# A minibinder on the helices and loops of a Sel1 repeat protein

The surface this binder covers is a patchwork of helices and loops, where leucines and aromatic rings sit among acidic and small polar side chains. It belongs to a Sel1 repeat family protein from the Telluria group, and the sequence shown may be just one domain of it.

Target: MDSAQILAKARLALDLGDIAEASQLLGPLVEHADPEALFLFSTFSMPDAESVAQFEERSLRLLEKSAELGYAPALYALGVCYDLGDLVRQDEFKAAHFFECAAKLGYPKAKYEHGRNLYYGSHGDHKKSQLGWQLIQDAANEQVEGAMEFIRNSAPPHHI

The starting design, a helical minibinder of 64 residues: MKPKKILEAIKEYEDDEEIARRLVIKLFYKLGMNRKEALEIAKADKLPELEKIIEILEKEVAKQ

All structures and effects here come from computation, with no experiment behind them. Each mutant is built on the best design so far, called the template, and compared with it. Substitutions always refer to the binder.

In the starting model, the binder's first two helices lie over a hydrophobic patch formed by target Y76, V80 and L84. Beside it, binder D16 pairs with target K109, while binder R22 and K26 reach target D86.

## The third helix and the edges of the hydrophobic patch

The first mutant, D45N with L57F, is predicted to roughly match the template. Binder D45 sits near target D15, and asparagine removes that pairing of like charges without forming a lasting contact of its own. Position 57 stays off the target with either side chain. Elsewhere, binder M1 gains contact with target D86 and binder Y13 loses its hydrogen bond to target D83. The template is unchanged.

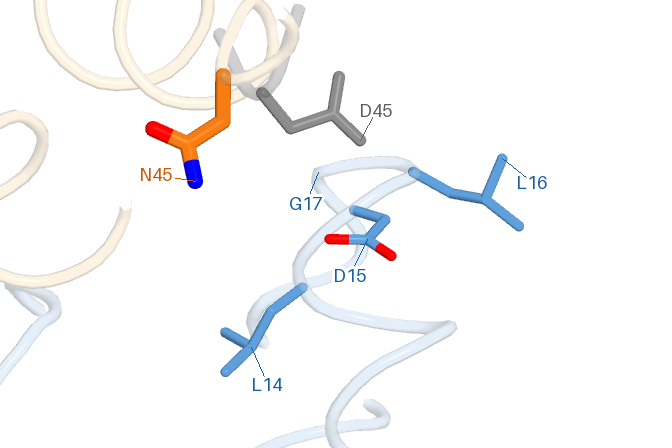
D45N near target L14, D15, L16 and G17, with the old side chain in gray, the new one in orange and the target's residues in blue. Only one of the repeated predictions is pictured each time, with dashes for its possible hydrogen bonds; a bond that most other predictions lack is treated as absent in the text.

Taken on its own, R35F appears to disfavor binding in the model. Binder R35, on the third helix, only grazes target S51 and V52, yet the phenylalanine mutant cannot be placed reliably on the target. So faint a contact does little to explain the result.

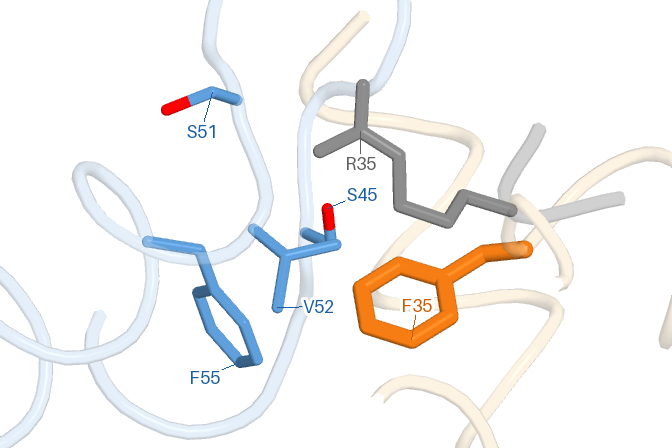
R35F overlaid on the template's pose, near target S45, S51, V52 and F55.

With A9F and R22F, the binder is predicted to be looser than the template. Binder A9 rests against target L84, while binder R22 lies on target F55 and forms a salt bridge with target D86. The mutant has no dependable binding position. A ring may crowd the alanine's spot, and phenylalanine cannot replace arginine's charge, but either substitution could be responsible.

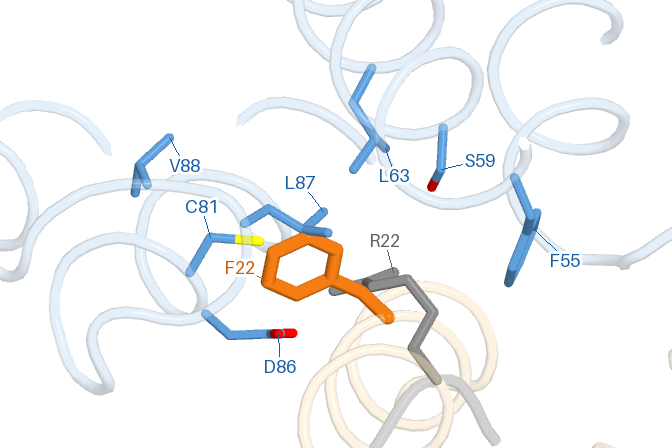
R22F overlaid on the template's pose, with target F55, D86 and L87 among its neighbors.

The pair D16A and K26L is predicted to underperform the template. Binder D16 hydrogen bonds to target Y76 and pairs with target K109, and binder K26 makes salt bridges to target E56 and D86. Neither nonpolar replacement can do those jobs, and the model no longer settles on a placement. Lost charge pairing is a plausible cause, though the two effects cannot be separated.

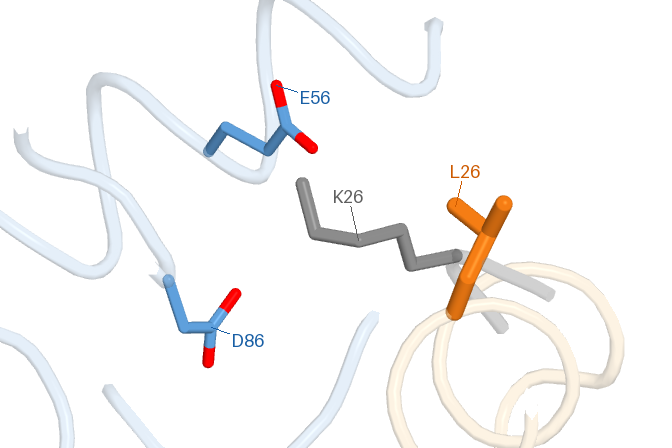
K26L beside target E56 and D86.

By itself, A9R appears to weaken predicted binding. Alanine's methyl group sits against target L84, and with arginine there the binder's position becomes uncertain. Both large residues tried here appear in weaker mutants, which suggests that the spot suits a small side chain.

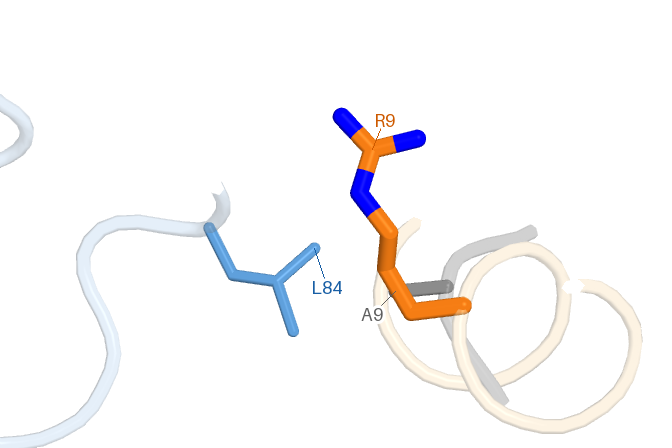
A9R beside target L84.

D16N with L39I likely gives a looser binder than the template, according to the model. Asparagine keeps the shape of binder D16 but lacks the charge that pairs with target K109. Isoleucine moves the branch point of binder L39, which leans on target P47. No convincing complex emerges. Both mutants that neutralize D16 fall behind, consistent with a useful salt bridge, although each carries a second substitution.

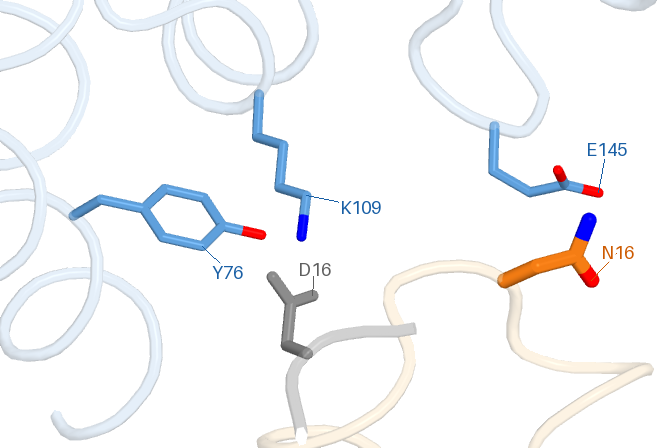
D16N overlaid on the template's pose, near target Y76, K109 and E145.

## The second helix and its neighbors

Together, I25T and K36E are predicted to outperform the template by a wide margin. Binder I25 only brushes target S45, whereas the smaller threonine settles against target F55 as the whole binder shifts. Position 36 has no persistent contact before or after. Binder R21 now meets target L14, binder M1 meets target D86, and binder K5 hydrogen bonds to the backbone of target L84, while binder D16 loses its bond to target Y76.

A smaller residue at 25 may let the helix seat differently, but the charge reversal at 36 could contribute too. This mutant becomes the template.

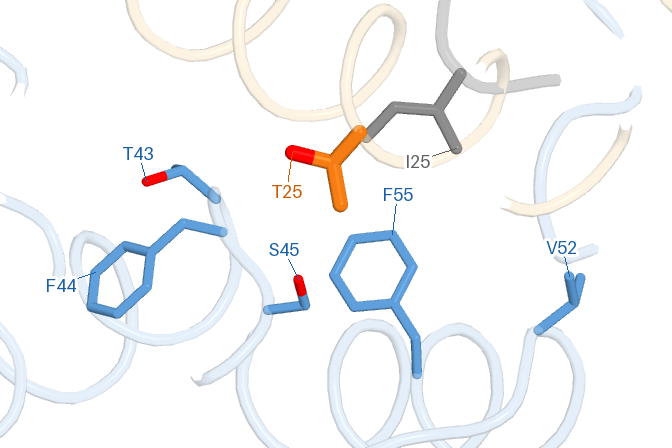
I25T among target T43, F44, S45, V52 and F55.

Taken as a pair, T25V and Y29W appear to strongly disfavor binding in the model. Binder T25 touches target F55, and binder Y29 covers target S45, V52 and F55 while hydrogen bonding to the serine. Valine removes a hydroxyl at one position, tryptophan adds bulk one turn away, and the binder loses its well-defined placement. Either change might spoil the fit.

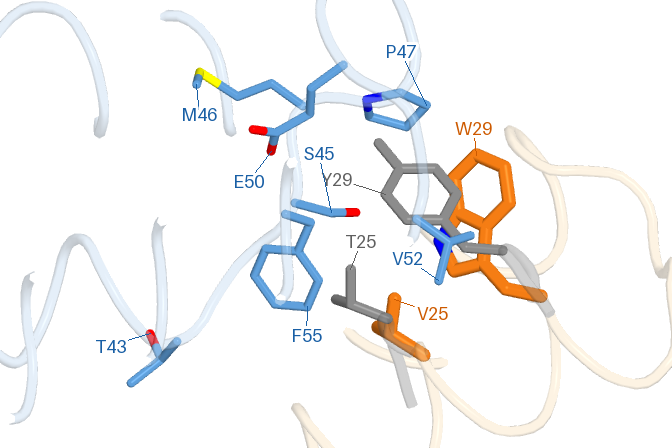
Y29W and T25V near target T43, S45, P47, V52 and F55.

R21Y yields a binder predicted to be much looser than the template. Binder R21 lies along target L14 and T43 and hydrogen bonds to the threonine. With tyrosine, no trustworthy arrangement is found. A rigid ring probably cannot reproduce the way arginine combines a flexible, greasy stem with a polar tip.

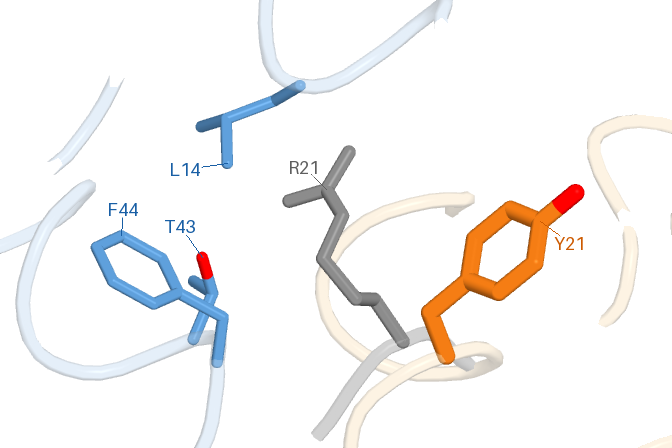
R21Y beside target L14, T43 and F44.

Y29L is predicted to outperform the template. Leucine gives up tyrosine's contact and hydrogen bond with target S45 but keeps the hydrophobic contacts with target V52 and F55. Nearby, binder T25 gains a hydrogen bond to the backbone of target T43, and binder E18 forms a salt bridge with target R11. An unfavorable charge pairing between binder E12 and target D83 disappears, another appears between binder E17 and target D15, and binder K59 and E60 let go of the target.

A compact hydrophobic residue seems sufficient here and may let the helix sit closer, which would also fit the earlier tryptophan result. Y29L joins the template.

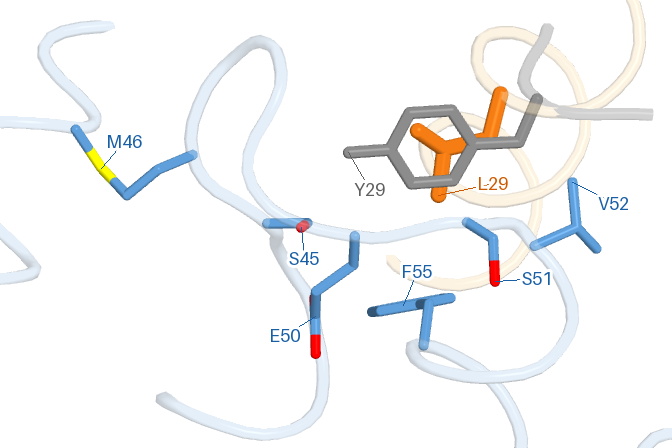
Y29L near target S45, V52 and F55.

On its own, I19K appears to disfavor predicted binding sharply. Binder I19 nestles against target Y76 and V80, and the lysine mutant finds no reliable seat. The likely reason is that a charged group would have to shed water to enter this hydrophobic patch.

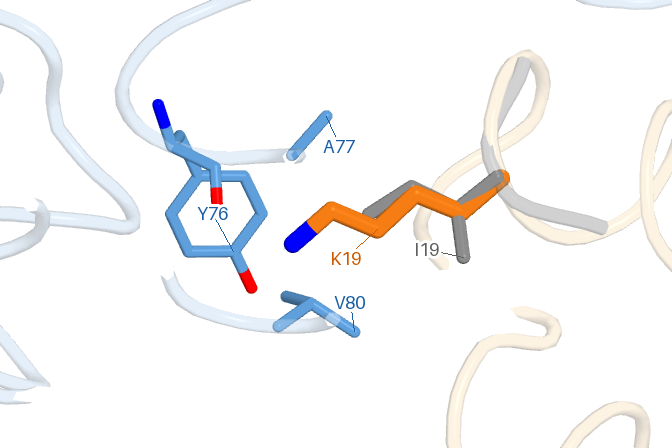
I19K overlaid on the template's pose, facing target Y76, A77 and V80.

## The rim and the body of the binder

With R35F and E49V, modelled binding is likely looser than the template's. Binder R35 only skims target I19, and binder E49 does the same at target D15 and G17. Neither replacement holds a contact, and binder K26 comes away from target F55. Two charged residues thus become hydrophobic with no new interaction in return, though these small contact changes leave the cause unclear.

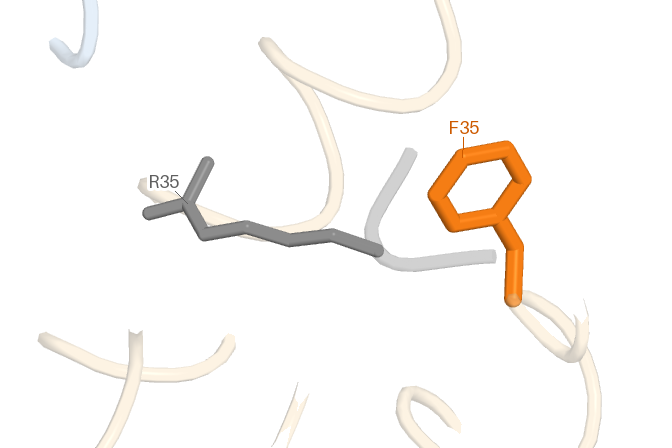
R35F with the old binder overlaid on the new pose and no target residue close enough to draw.

E36L is predicted to underperform the template badly. Binder E36 by now rests against target P47. Leucine might seem a natural partner for proline, yet the mutant's placement becomes unreliable. The contact alone does not explain this. A preference for negative charge here would fit both this result and the earlier gain involving K36E.

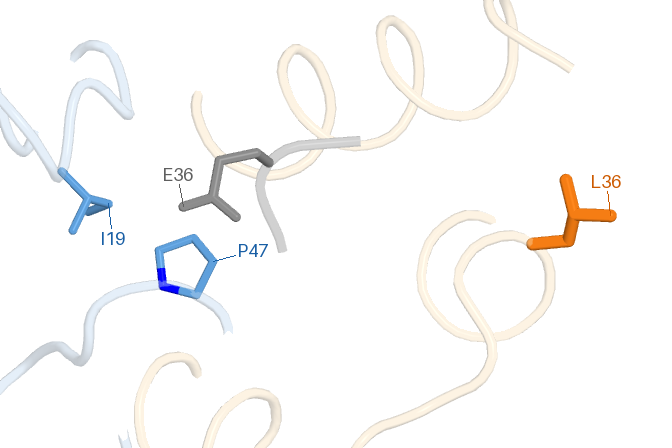
E36L overlaid on the template's pose, near target I19 and P47.

Taken together, F28M and M33V appear to favor binding strongly in the model. Neither position has a sustained contact with the target, before or after. The differences lie elsewhere: binder K59 hydrogen bonds to the backbone of target D15 again and touches target L16, and binder E17 no longer sits close to target D15. Against that, binder E12 returns near target D83, binder E18 loses its salt bridge, and binder K30 leaves target V52.

The substitutions may adjust how the binder's helices fit together, but the contacts do not reveal which matters. Both are carried into the template.

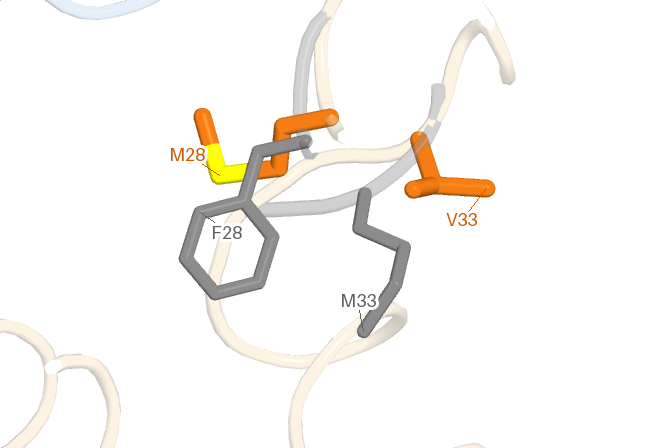
F28M and M33V, with no target residue close enough to draw.

E49V alone is predicted to leave the binder far looser than the template. Binder E49 has no regular partner on the target, and valine makes only a glancing contact with target D15. Binder K59 loses its hold on target D15 and L16, and binder E17 moves back near target D15, although the unfavorable pairing at binder E12 goes away. Valine is a poorer helix former than glutamate, so it may disturb the fourth helix, which carries K59.

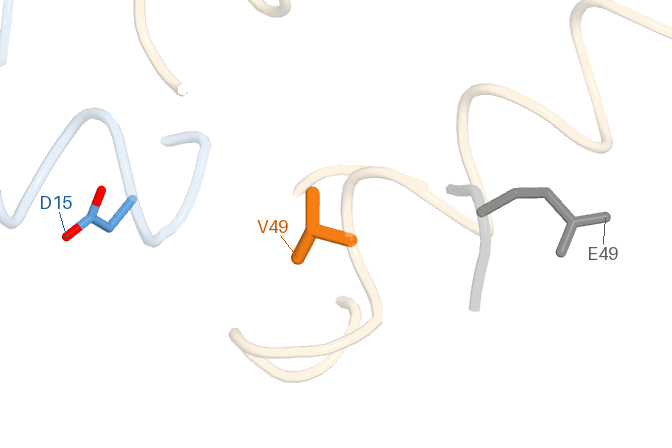
E49V near target D15, with the old binder overlaid on the new pose.

Combining E12A with E49V is predicted to underperform the template. Alanine removes the like-charge pairing with target D83, valine now touches target L16, and binder E18 and I19 pick up target R11 and A77, respectively. However, binder R21 and R22 lose their hydrogen bonds with target T43, binder K59 loses its bond to target D15, and binder E17 again approaches that aspartate. The lost bonds seem to outweigh the gains, and the effect of E12A alone remains unknown.

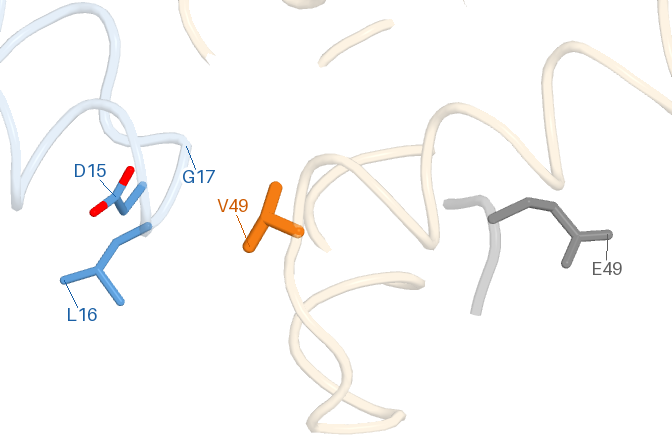
E49V near target D15, L16 and G17, with the old binder overlaid on the new pose.

Revisited on the current template, R35F with E49V appears to disfavor binding in the model. Binder R35 now hydrogen bonds to the backbone of target S45, and phenylalanine trades that for contact with target P47. Valine, unlike the glutamate it replaces, lies against target L16 and G17. Binder E18 and I19 make the same gains as in the previous mutant, and binder R21 and R22 again lose their hydrogen bonds with target T43. Added hydrophobic contact at the rim apparently does not compensate.

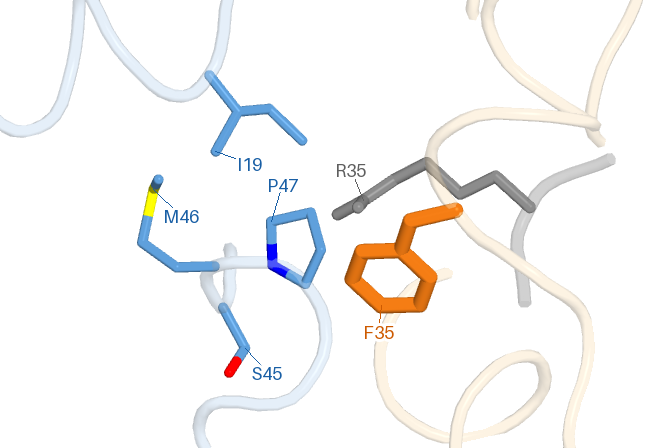
R35F near target I19, S45, M46 and P47.

With L7Y and E17K, the binder is predicted to be much looser than the template. Binder E17 has no stable contact, while lysine forms a salt bridge with target D15. Position 7 stays clear of the target either way. Meanwhile, binder M1 leaves target G85, binder R35 loses its hydrogen bond to target S45, and binder E12 moves away from target D83. These changes hardly explain so large a drop. Tyrosine might disturb the binder's fold, but neither substitution is tested alone.

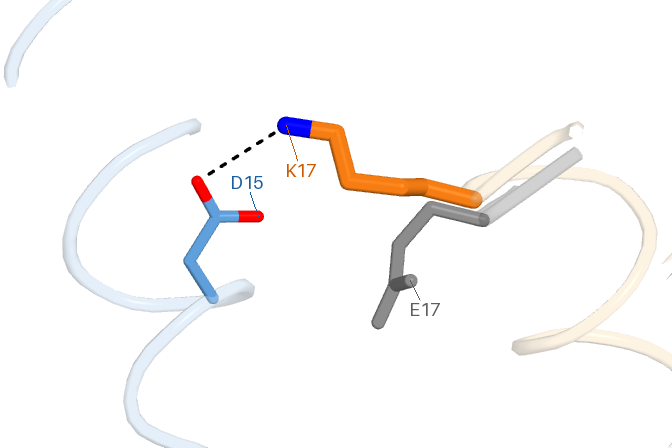
E17K beside target D15.

## The interface as a whole

The best design carries I25T, F28M, Y29L, M33V and K36E. It is predicted to bind far better than the starting design, with a confidently modelled interface.

Final design: MKPKKILEAIKEYEDDEEIARRLVTKLMLKLGVNREEALEIAKADKLPELEKIIEILEKEVAKQ

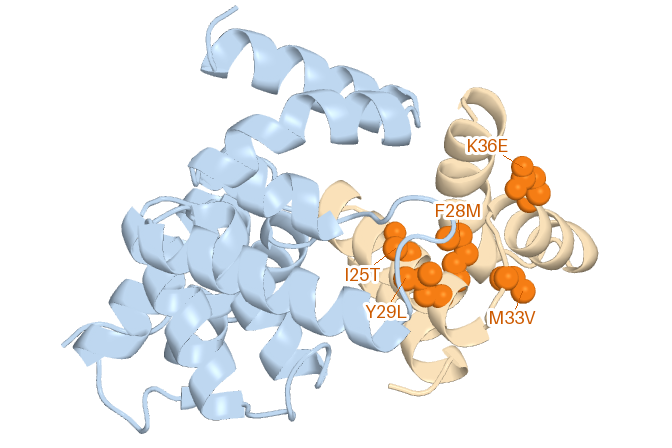
The final complex, with the target in pale blue, the binder in pale orange and the side chains that differ from the start as orange spheres.

The predictions favor hydrophobic cover for target Y76, V80 and L84, supplied by a small residue at binder position 9, with Y13 and I19 alongside. At target V52 and F55, they favor compact side chains, namely binder T25 and L29. Target T43 takes hydrogen bonds from binder R21, R22 and T25, and the backbone of target S45 takes one from binder R35.

The favored design also pairs binder D16 with target K109 and binder K26 with target E56 and D86, though those positions were only tested in double mutants. Glutamate is preferred to leucine at binder position 36. Binder M28 and V33 seem to help indirectly as a pair, in a design whose fourth helix reaches target D15 through I19.

The predictions argue against bulk at binder position 9, a charge at 19, an aromatic ring at 21 or 35, and valine at 49. On this target, a new salt bridge or hydrophobic contact is no assurance of better predicted binding, especially when existing hydrogen bonds are lost along the way.